The target is a cupin domain-containing protein from Campylobacter, possibly a single domain of it.

Target sequence: MEVGVKEYQKGDYEQKHHHKITTEITLIVRGRVKMNGVEYQKGDIIVIEPNEASDFEALEDTISVVVKMPCVLDDKYLGEAK

Starting nanobody, numbered sequentially along the chain: EVQLVESGGGLVQPGGSLRLSCAASGYTVSDYINGWYRQAPGKGREFVAAILTGGTTRYADSVKGRFTISRDNSKNTVYLQMNSLRAEDTAVYYCAALDDDPFNTRYWGQGTQVTVSS

Predicted structure:
Amino acid sequence: MEVGVKEYQKGDYEQKHHHKITTEITLIVRGRVKMNGVEYQKGDIIVIEPNEASDFEALEDTISVVVKMPCVLDDKYLGEAK
Amino acid sequence: EVQLVESGGGLVQPGGSLRLSCAASGYTVSDYINGWYRQAPGKGREFVAAILTGGTTRYADSVKGRFTISRDNSKNTVYLQMNSLRAEDTAVYYCAALDDDPFNTRYWGQGTQVTVSS
């Protein structure tokens, strides 16, 4: 399991990507974001399953906690799953 | 050590053009998300443009169609071409790089002043 703490500035964007093995869990600690066209705010938890693609845009300065289970090196792929 | 050095700022008349350069060292520009931010006096730093690792570009609505971000991997340099400049574009422009690590580590340059004035 990997746990990260990410700081974003308003306008930051992570392009659409997916994982083949890892479940990605994102908790919004502060701020506001858009993921896959849906807005989320403080207290929201977003679960992205393996082979589910997601993007991420910070709509304001944002802090998130990201958990990856399991932790798998080189499991991040650009775009939709094939 | 990651270092970013901006250049190309200056004084320009409304409607004019400038090209900013960001010379990067300590990383390969194609491996990170590179971007430009700006800060006018008394305001927060705002997003201007980014070029993603795959080469896709993004722009703030206020600059879309006027500014172009690009990179030259052979020179490890990121550019911001600014056309049709307006007084509201006056700011210190900062180059930034964002590492894809668990903490999304961000590196900043020192900034270069752009002033748009008659």
């Amino acid at each position: 399991m990997e746990v990260g703490v990410k700081e974003y500035q308003k306008g930051d964007y992570e392009q659409k990507h997916h994982h083949k093995i890892t479940t990605e869990i994102t908790l919004i600690v502060r701020g506001r974001v858009k993921m896959n066209g849906v807005e989320y705010q403080k207290g929201d938890i977003i679960v992205i399953e393996p082979n589910e693609a997601s993007d991420f845009e910070a709509l304001e300065d944002t802090i998130s906690v990201v958990v990856k289970m399991p932790c798998v090196l080189d499991d991040k792929y650009l775009g939709e799953a094939k | 050590e990651v270092q970013l050095v901006e250049s190309g700022g200056g004084l320009v008349q409304p409607g004019g053009s400038l090209r900013l350069s960001c010379a990067a060292s300590g990383y390969t520009v194609s491996d990170y998300i590179n971007g430009w931010y700006r800060q006018a006096p008394g305001k927060g730093r705002e997003f201007v443009a980014a070029i993603l690792t795959g080469g896709t570009t993004r722009y703030a609505d206020s600059v879309k169609g006027r500014f172009t971000i690009s990179r030259d991997n052979s020179k490890n340099t990121v550019y911001l071409q600014m056309n049709s400049l307006r007084a509201e574009d006056t700011a210190v422009y900062y180059c930034a790089a964002l590492d894809d690590d668990p903490f999304n580590t961000r590196y900043w340059g020192q900034g270069t002043q752009v002033t748009v004035s008659s």

All structures and outcomes here are computed predictions, not measurements.

## Variant 1

Problem: What does F103L do in the binder's CDR3?

Solution: It brings a large predicted loss. Phe103 rests against the target's Val5, and with leucine the model finds no reliable placement for the binder. The broad aromatic ring probably covers this hydrophobic spot better than a smaller, branched side chain.

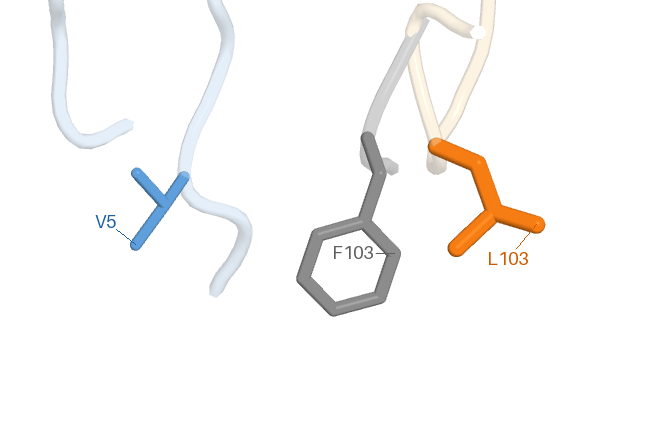
F103L beside the target's Val5, with the old side chain gray, the new one orange and target residues blue. Here and below, any dashes link polar atoms that lie close in one sampled model; the text goes by what most predictions agree on, which may be fewer bonds.

## Variant 2

Problem: How does G54E fare in CDR2?

Solution: It is expected to hurt. Gly54 only grazes the target's Gln15 and Leu78, yet glutamate leaves the binding arrangement uncertain. Such faint contacts do not explain the loss.

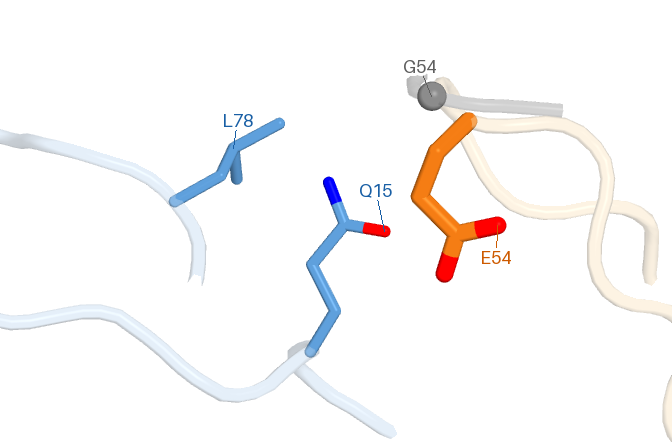
G54E near the target's Gln15 and Leu78.

## Variant 3

Problem: What follows from R58M in CDR2?

Solution: The variant is a far poorer predicted binder. Arg58 lies against the target's Tyr13 and forms a salt bridge with its Glu57. Methionine offers length but no charge, so the missing bridge may be why no convincing complex emerges.

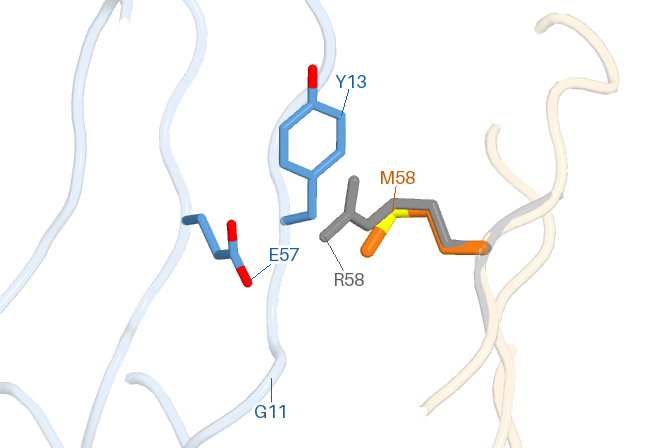
R58M overlaid on the baseline pose, with the target's Gly11, Tyr13 and Glu57.

## Variant 4

Problem: What happens when R58K in CDR2 joins N104D in CDR3?

Solution: The pair is predicted to impair binding severely, and the pose becomes unreliable. Lysine keeps the charge of Arg58 but lacks its flat guanidinium group. The binder's Asn104 touches the target's Lys6 and hydrogen-bonds to the backbone of Glu7, whereas aspartate has no side-chain hydrogen to donate. Either swap could be responsible.

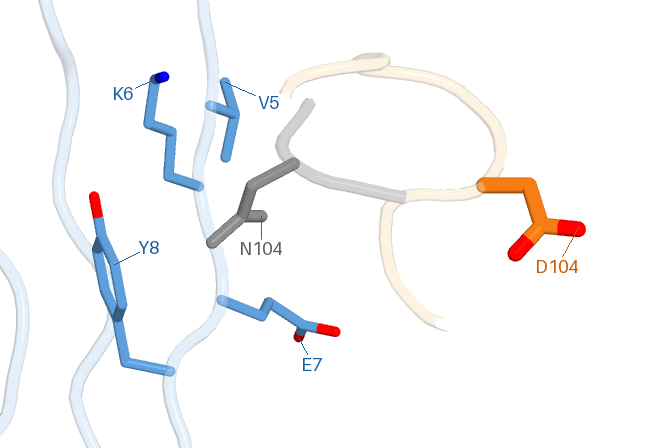
N104D overlaid on the baseline pose, with the target's Val5, Lys6, Glu7 and Tyr8.

## Variant 5

Problem: What is the effect of G54D in CDR2?

Solution: The variant is less likely to bind, by the model. Aspartate is shorter than glutamate, but it too replaces glycine's glancing contact with the target's Gln15 and Leu78 and leaves no dependable pose. The cause is unclear.

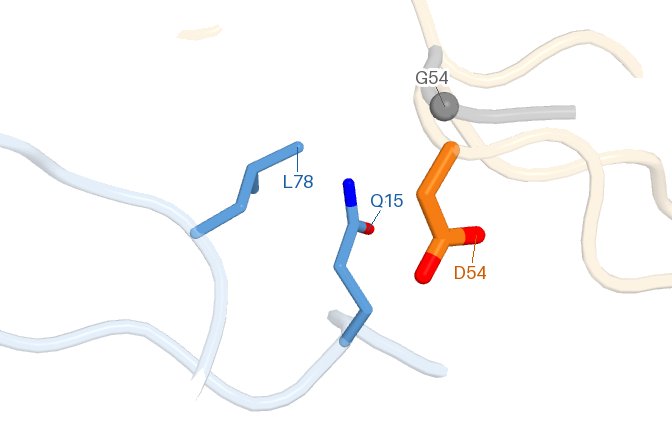
G54D alongside the target's Gln15 and Leu78.

## Variant 6

Problem: How do L52I in CDR2 and P102R in CDR3 act together?

Solution: They produce a large predicted loss. The binder's Leu52 sits against the target's Tyr13 and Gln15, while its Pro102 touches Glu2 and makes a backbone-to-backbone hydrogen bond with Val5. Isoleucine moves a branch toward the backbone, and arginine removes proline's rigidity. The model cannot settle on a pose, and the two effects cannot be separated.

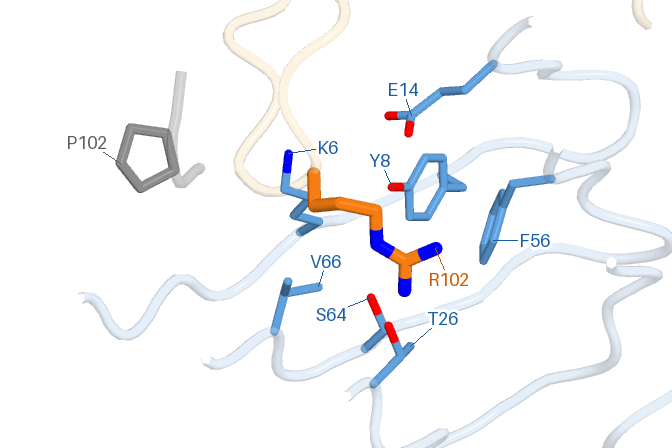
P102R overlaid on the baseline pose, among target residues including Lys6, Tyr8, Glu14 and Phe56.

## Variant 7

Problem: What does N104V do in CDR3?

Solution: Predicted binding is about unchanged, and the baseline stays. Valine cannot make the side-chain hydrogen bonds of asparagine. The binder takes a different pose, in which residue 104 leaves the target's Lys6 and Glu7 and brushes Asp12, Tyr13 and Glu14. The tie therefore does not show that valine suits the original site.

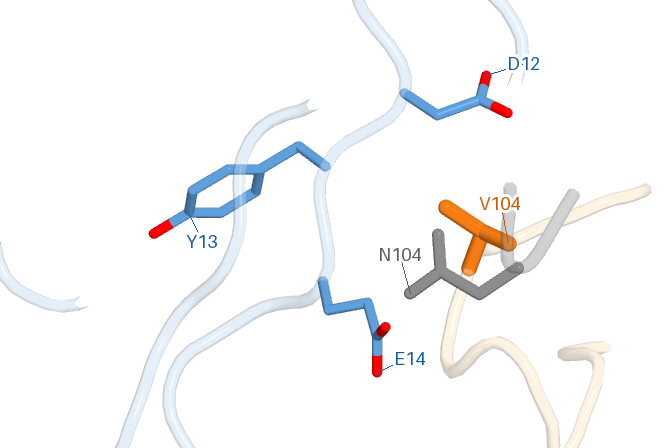
N104V with the baseline binder overlaid on the new pose, near the target's Asp12, Tyr13 and Glu14.

## Variant 8

Problem: How does I33N fare in CDR1?

Solution: It is expected to hurt badly. Ile33 has only a light contact with the target's Tyr13, yet polar asparagine leaves the complex unresolved. Isoleucine may support neighboring binder residues, but the contact alone does not account for so large an effect.

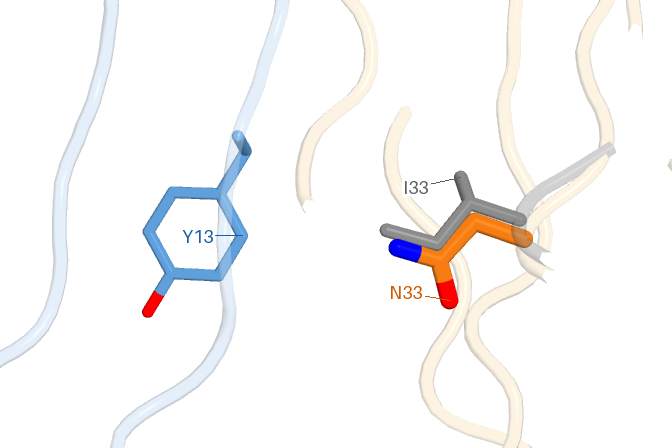
I33N overlaid on the baseline pose, beside the target's Tyr13.

## Variant 9

Problem: What comes of N104G in CDR3?

Solution: The model rates binding as much less likely and offers no firm pose. Glycine removes the side chain that meets the target's Lys6 and Glu7. Since valine gives up those contacts without a predicted loss, glycine's added flexibility or lack of bulk may also matter.

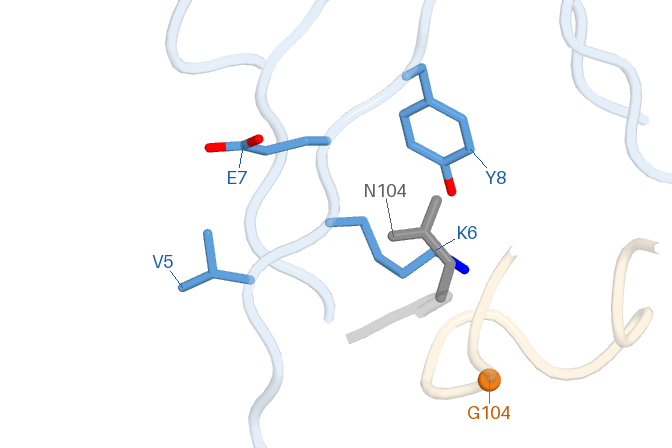
N104G next to the target's Val5, Lys6, Glu7 and Tyr8.

## Variant 10

Problem: What is the effect of L98R in CDR3?

Solution: It is a predicted gain and becomes the baseline. Leu98 has no consistent contact with the target. Arginine reaches the target's Asp12, hydrogen-bonds to the backbone of Tyr13 and forms a salt bridge with Glu14. A long, positive hydrogen-bond donor appears well matched to this acidic strand.

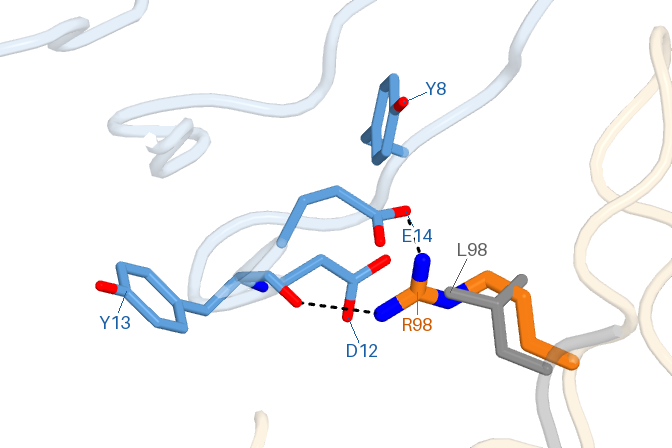
L98R with the target's Tyr8, Asp12, Tyr13 and Glu14.

## Variant 11

Problem: With Arg98 in the binder, what does P102N do in CDR3?

Solution: A large predicted loss follows, with no trustworthy pose. Asparagine could in principle keep the backbone hydrogen bond to the target's Val5. Proline's ring may be what holds the loop in shape for that bond and for the contact with Glu2.

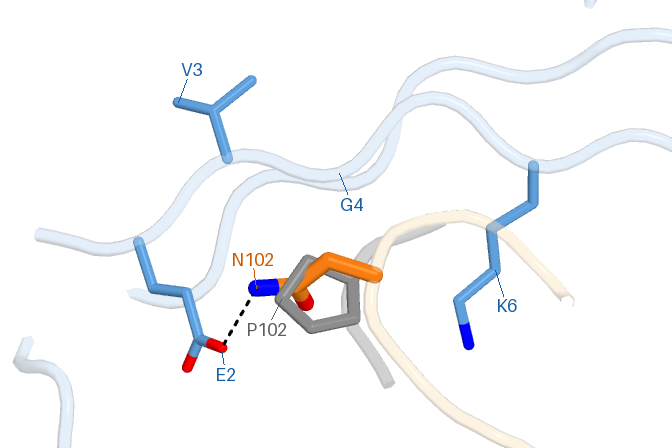
P102N near the target's Glu2, Val3, Gly4 and Lys6.

## Variant 12

Problem: How do P102L and R106G fare together in CDR3?

Solution: The pair is a much poorer predicted binder, and its placement is uncertain. Leucine is nonpolar but lacks proline's constraint beside the target's Glu2 and Val5. Glycine at 106 removes the binder's salt bridge to the target's Asp12. Both changes could contribute.

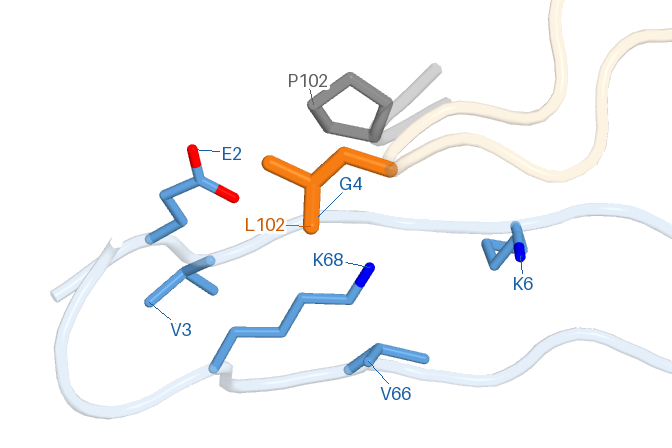
P102L among target residues including Glu2, Gly4, Lys6 and Val66.

## Variant 13

Problem: What follows from L52T in CDR2?

Solution: It is predicted to impair binding. Threonine still touches the target's Tyr13 and Gln15, and even adds a hydrogen bond to Gln15. That bond apparently does not make up for the smaller nonpolar surface it offers the tyrosine ring.

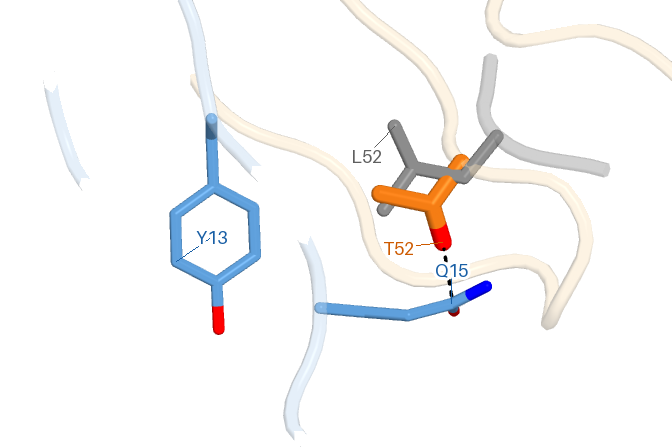
L52T beside the target's Tyr13 and Gln15.

## Variant 14

Problem: What does P102D do in CDR3?

Solution: It is expected to hurt greatly, and the model finds no clear pose. Like asparagine, aspartate gives up the ring that probably shapes the loop against the target's Val5. Its negative charge near the target's Glu2 may add a further cost.

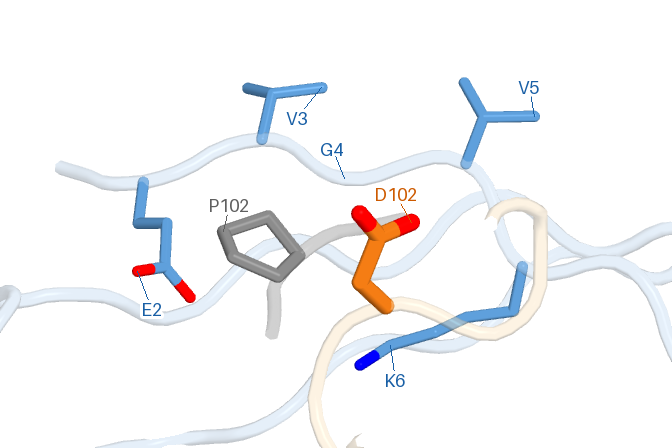
P102D overlaid on the baseline pose, along the target's Glu2 through Lys6.

## Variant 15

Problem: How does L52F fare in CDR2?

Solution: It is predicted to improve binding and is carried forward. Phenylalanine meets the same target residues as leucine, Tyr13 and Gln15, probably with a broader nonpolar face. The gain comes even though the binder's Thr53 loses its hydrogen bond to Gln15 and its Arg98 no longer leans on the target's Asp12. With the threonine result, this suggests that position 52 rewards hydrophobic coverage.

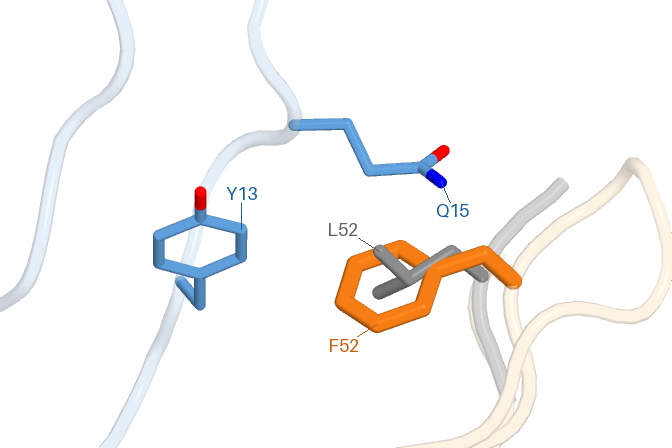
L52F beside the target's Tyr13 and Gln15.

## Variant 16

Problem: What happens with R58V in CDR2 and F103M in CDR3?

Solution: Together they give a large predicted loss and no credible pose. Valine cannot form the salt bridge to the target's Glu57, and methionine replaces the ring over the target's Val5 with a flexible chain. Earlier single swaps show that both positions are sensitive, so neither takes the blame alone.

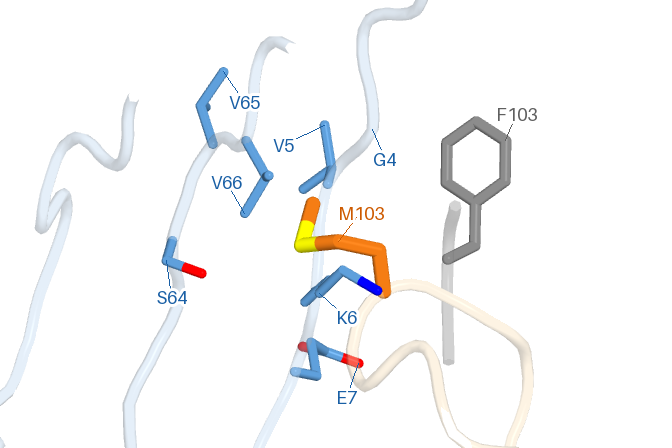
F103M overlaid on the baseline pose, with target residues including Val5, Lys6 and Val65.

## Variant 17

Problem: What is the effect of F52L in CDR2 with R98I in CDR3?

Solution: The variant is far less likely to bind, by the model. Leu52 still contacts the target's Tyr13 and Gln15. Ile98 merely skims the target's Asp12, losing the hydrogen bond to Tyr13 and the salt bridge to Glu14. The binder's Asp101 also loses its backbone hydrogen bond to the target's Lys6. Each swap removes a residue that gave a predicted gain on its own, so both probably contribute.

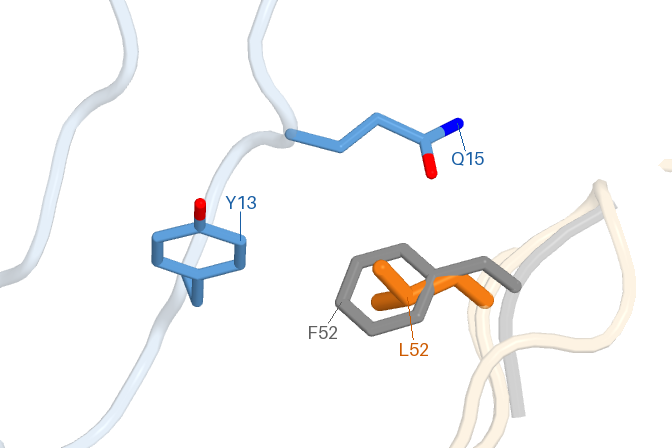
F52L beside the target's Tyr13 and Gln15.

## Variant 18

Problem: How do G54D in CDR2 and D99G in CDR3 act together?

Solution: The pair is expected to help, and both swaps are kept. Gly54 has no lasting target contact in this baseline, whereas Asp54 hydrogen-bonds to the target's Gln15 and lies against Leu78. Residue 99 makes no steady contact before or after, but the binder's Arg106 gains a hydrogen bond to the backbone of the target's Glu7, perhaps because glycine lets CDR3 adjust. G54D alone was a predicted loss in the starting design, so its value may depend on Gly99, Phe52 or Arg98. Neither swap can be credited separately.

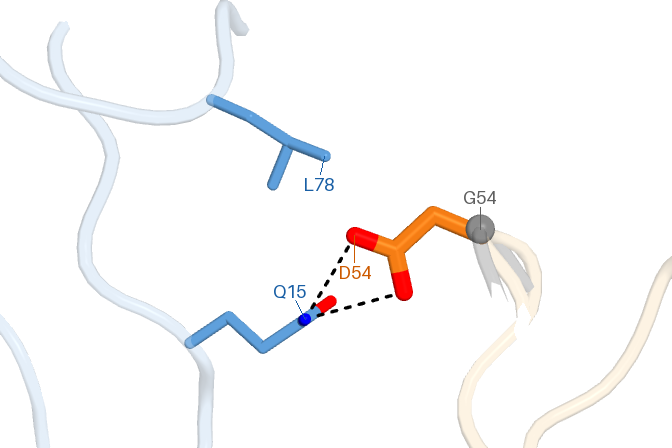
G54D with the target's Gln15 and Leu78.

## What the target wants

The best design is variant 18, which carries L52F, G54D, L98R and D99G. It is a far better predicted binder than the starting nanobody, and its interface is modelled with confidence.

Final sequence: EVQLVESGGGLVQPGGSLRLSCAASGYTVSDYINGWYRQAPGKGREFVAAIFTDGTTRYADSVKGRFTISRDNSKNTVYLQMNSLRAEDTAVYYCAARGDDPFNTRYWGQGTQVTVSS

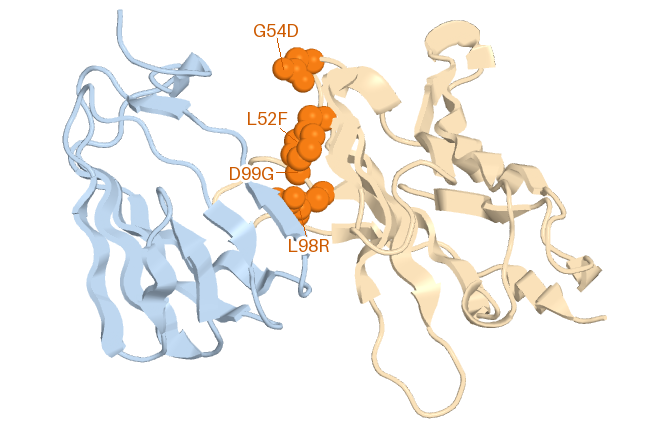
The final complex, with the target pale blue, the binder pale orange and the side chains that differ from the start as orange spheres.

The predictions favor a CDR3 that lies along the target's strand from Glu2 to Glu7, with rigid Pro102, aromatic Phe103 over the target's Val5, and Asn104 to hold the modelled pose. They also favor positive side chains facing the target's acids: Arg58 for Glu57, Arg98 for Glu14 and Arg106 for Asp12, though the last is never tested alone.

Against the target's Tyr13 and Gln15, the model prefers a large hydrophobic residue at binder position 52, with phenylalanine the best of those tried. Asp54 is favored only in the final combination with Gly99. The binder's Asp100 adds a salt bridge to the target's Lys76, and its framework residues Tyr37, Phe47 and Trp108 cover the target's Gln9, Gly11 and Asp12, all untested by swaps.

The predictions argue against replacing the binder's Pro102, shrinking Phe103, removing the charge at 58 or 98, placing glycine at 104, or putting a small polar residue at 33 or 52.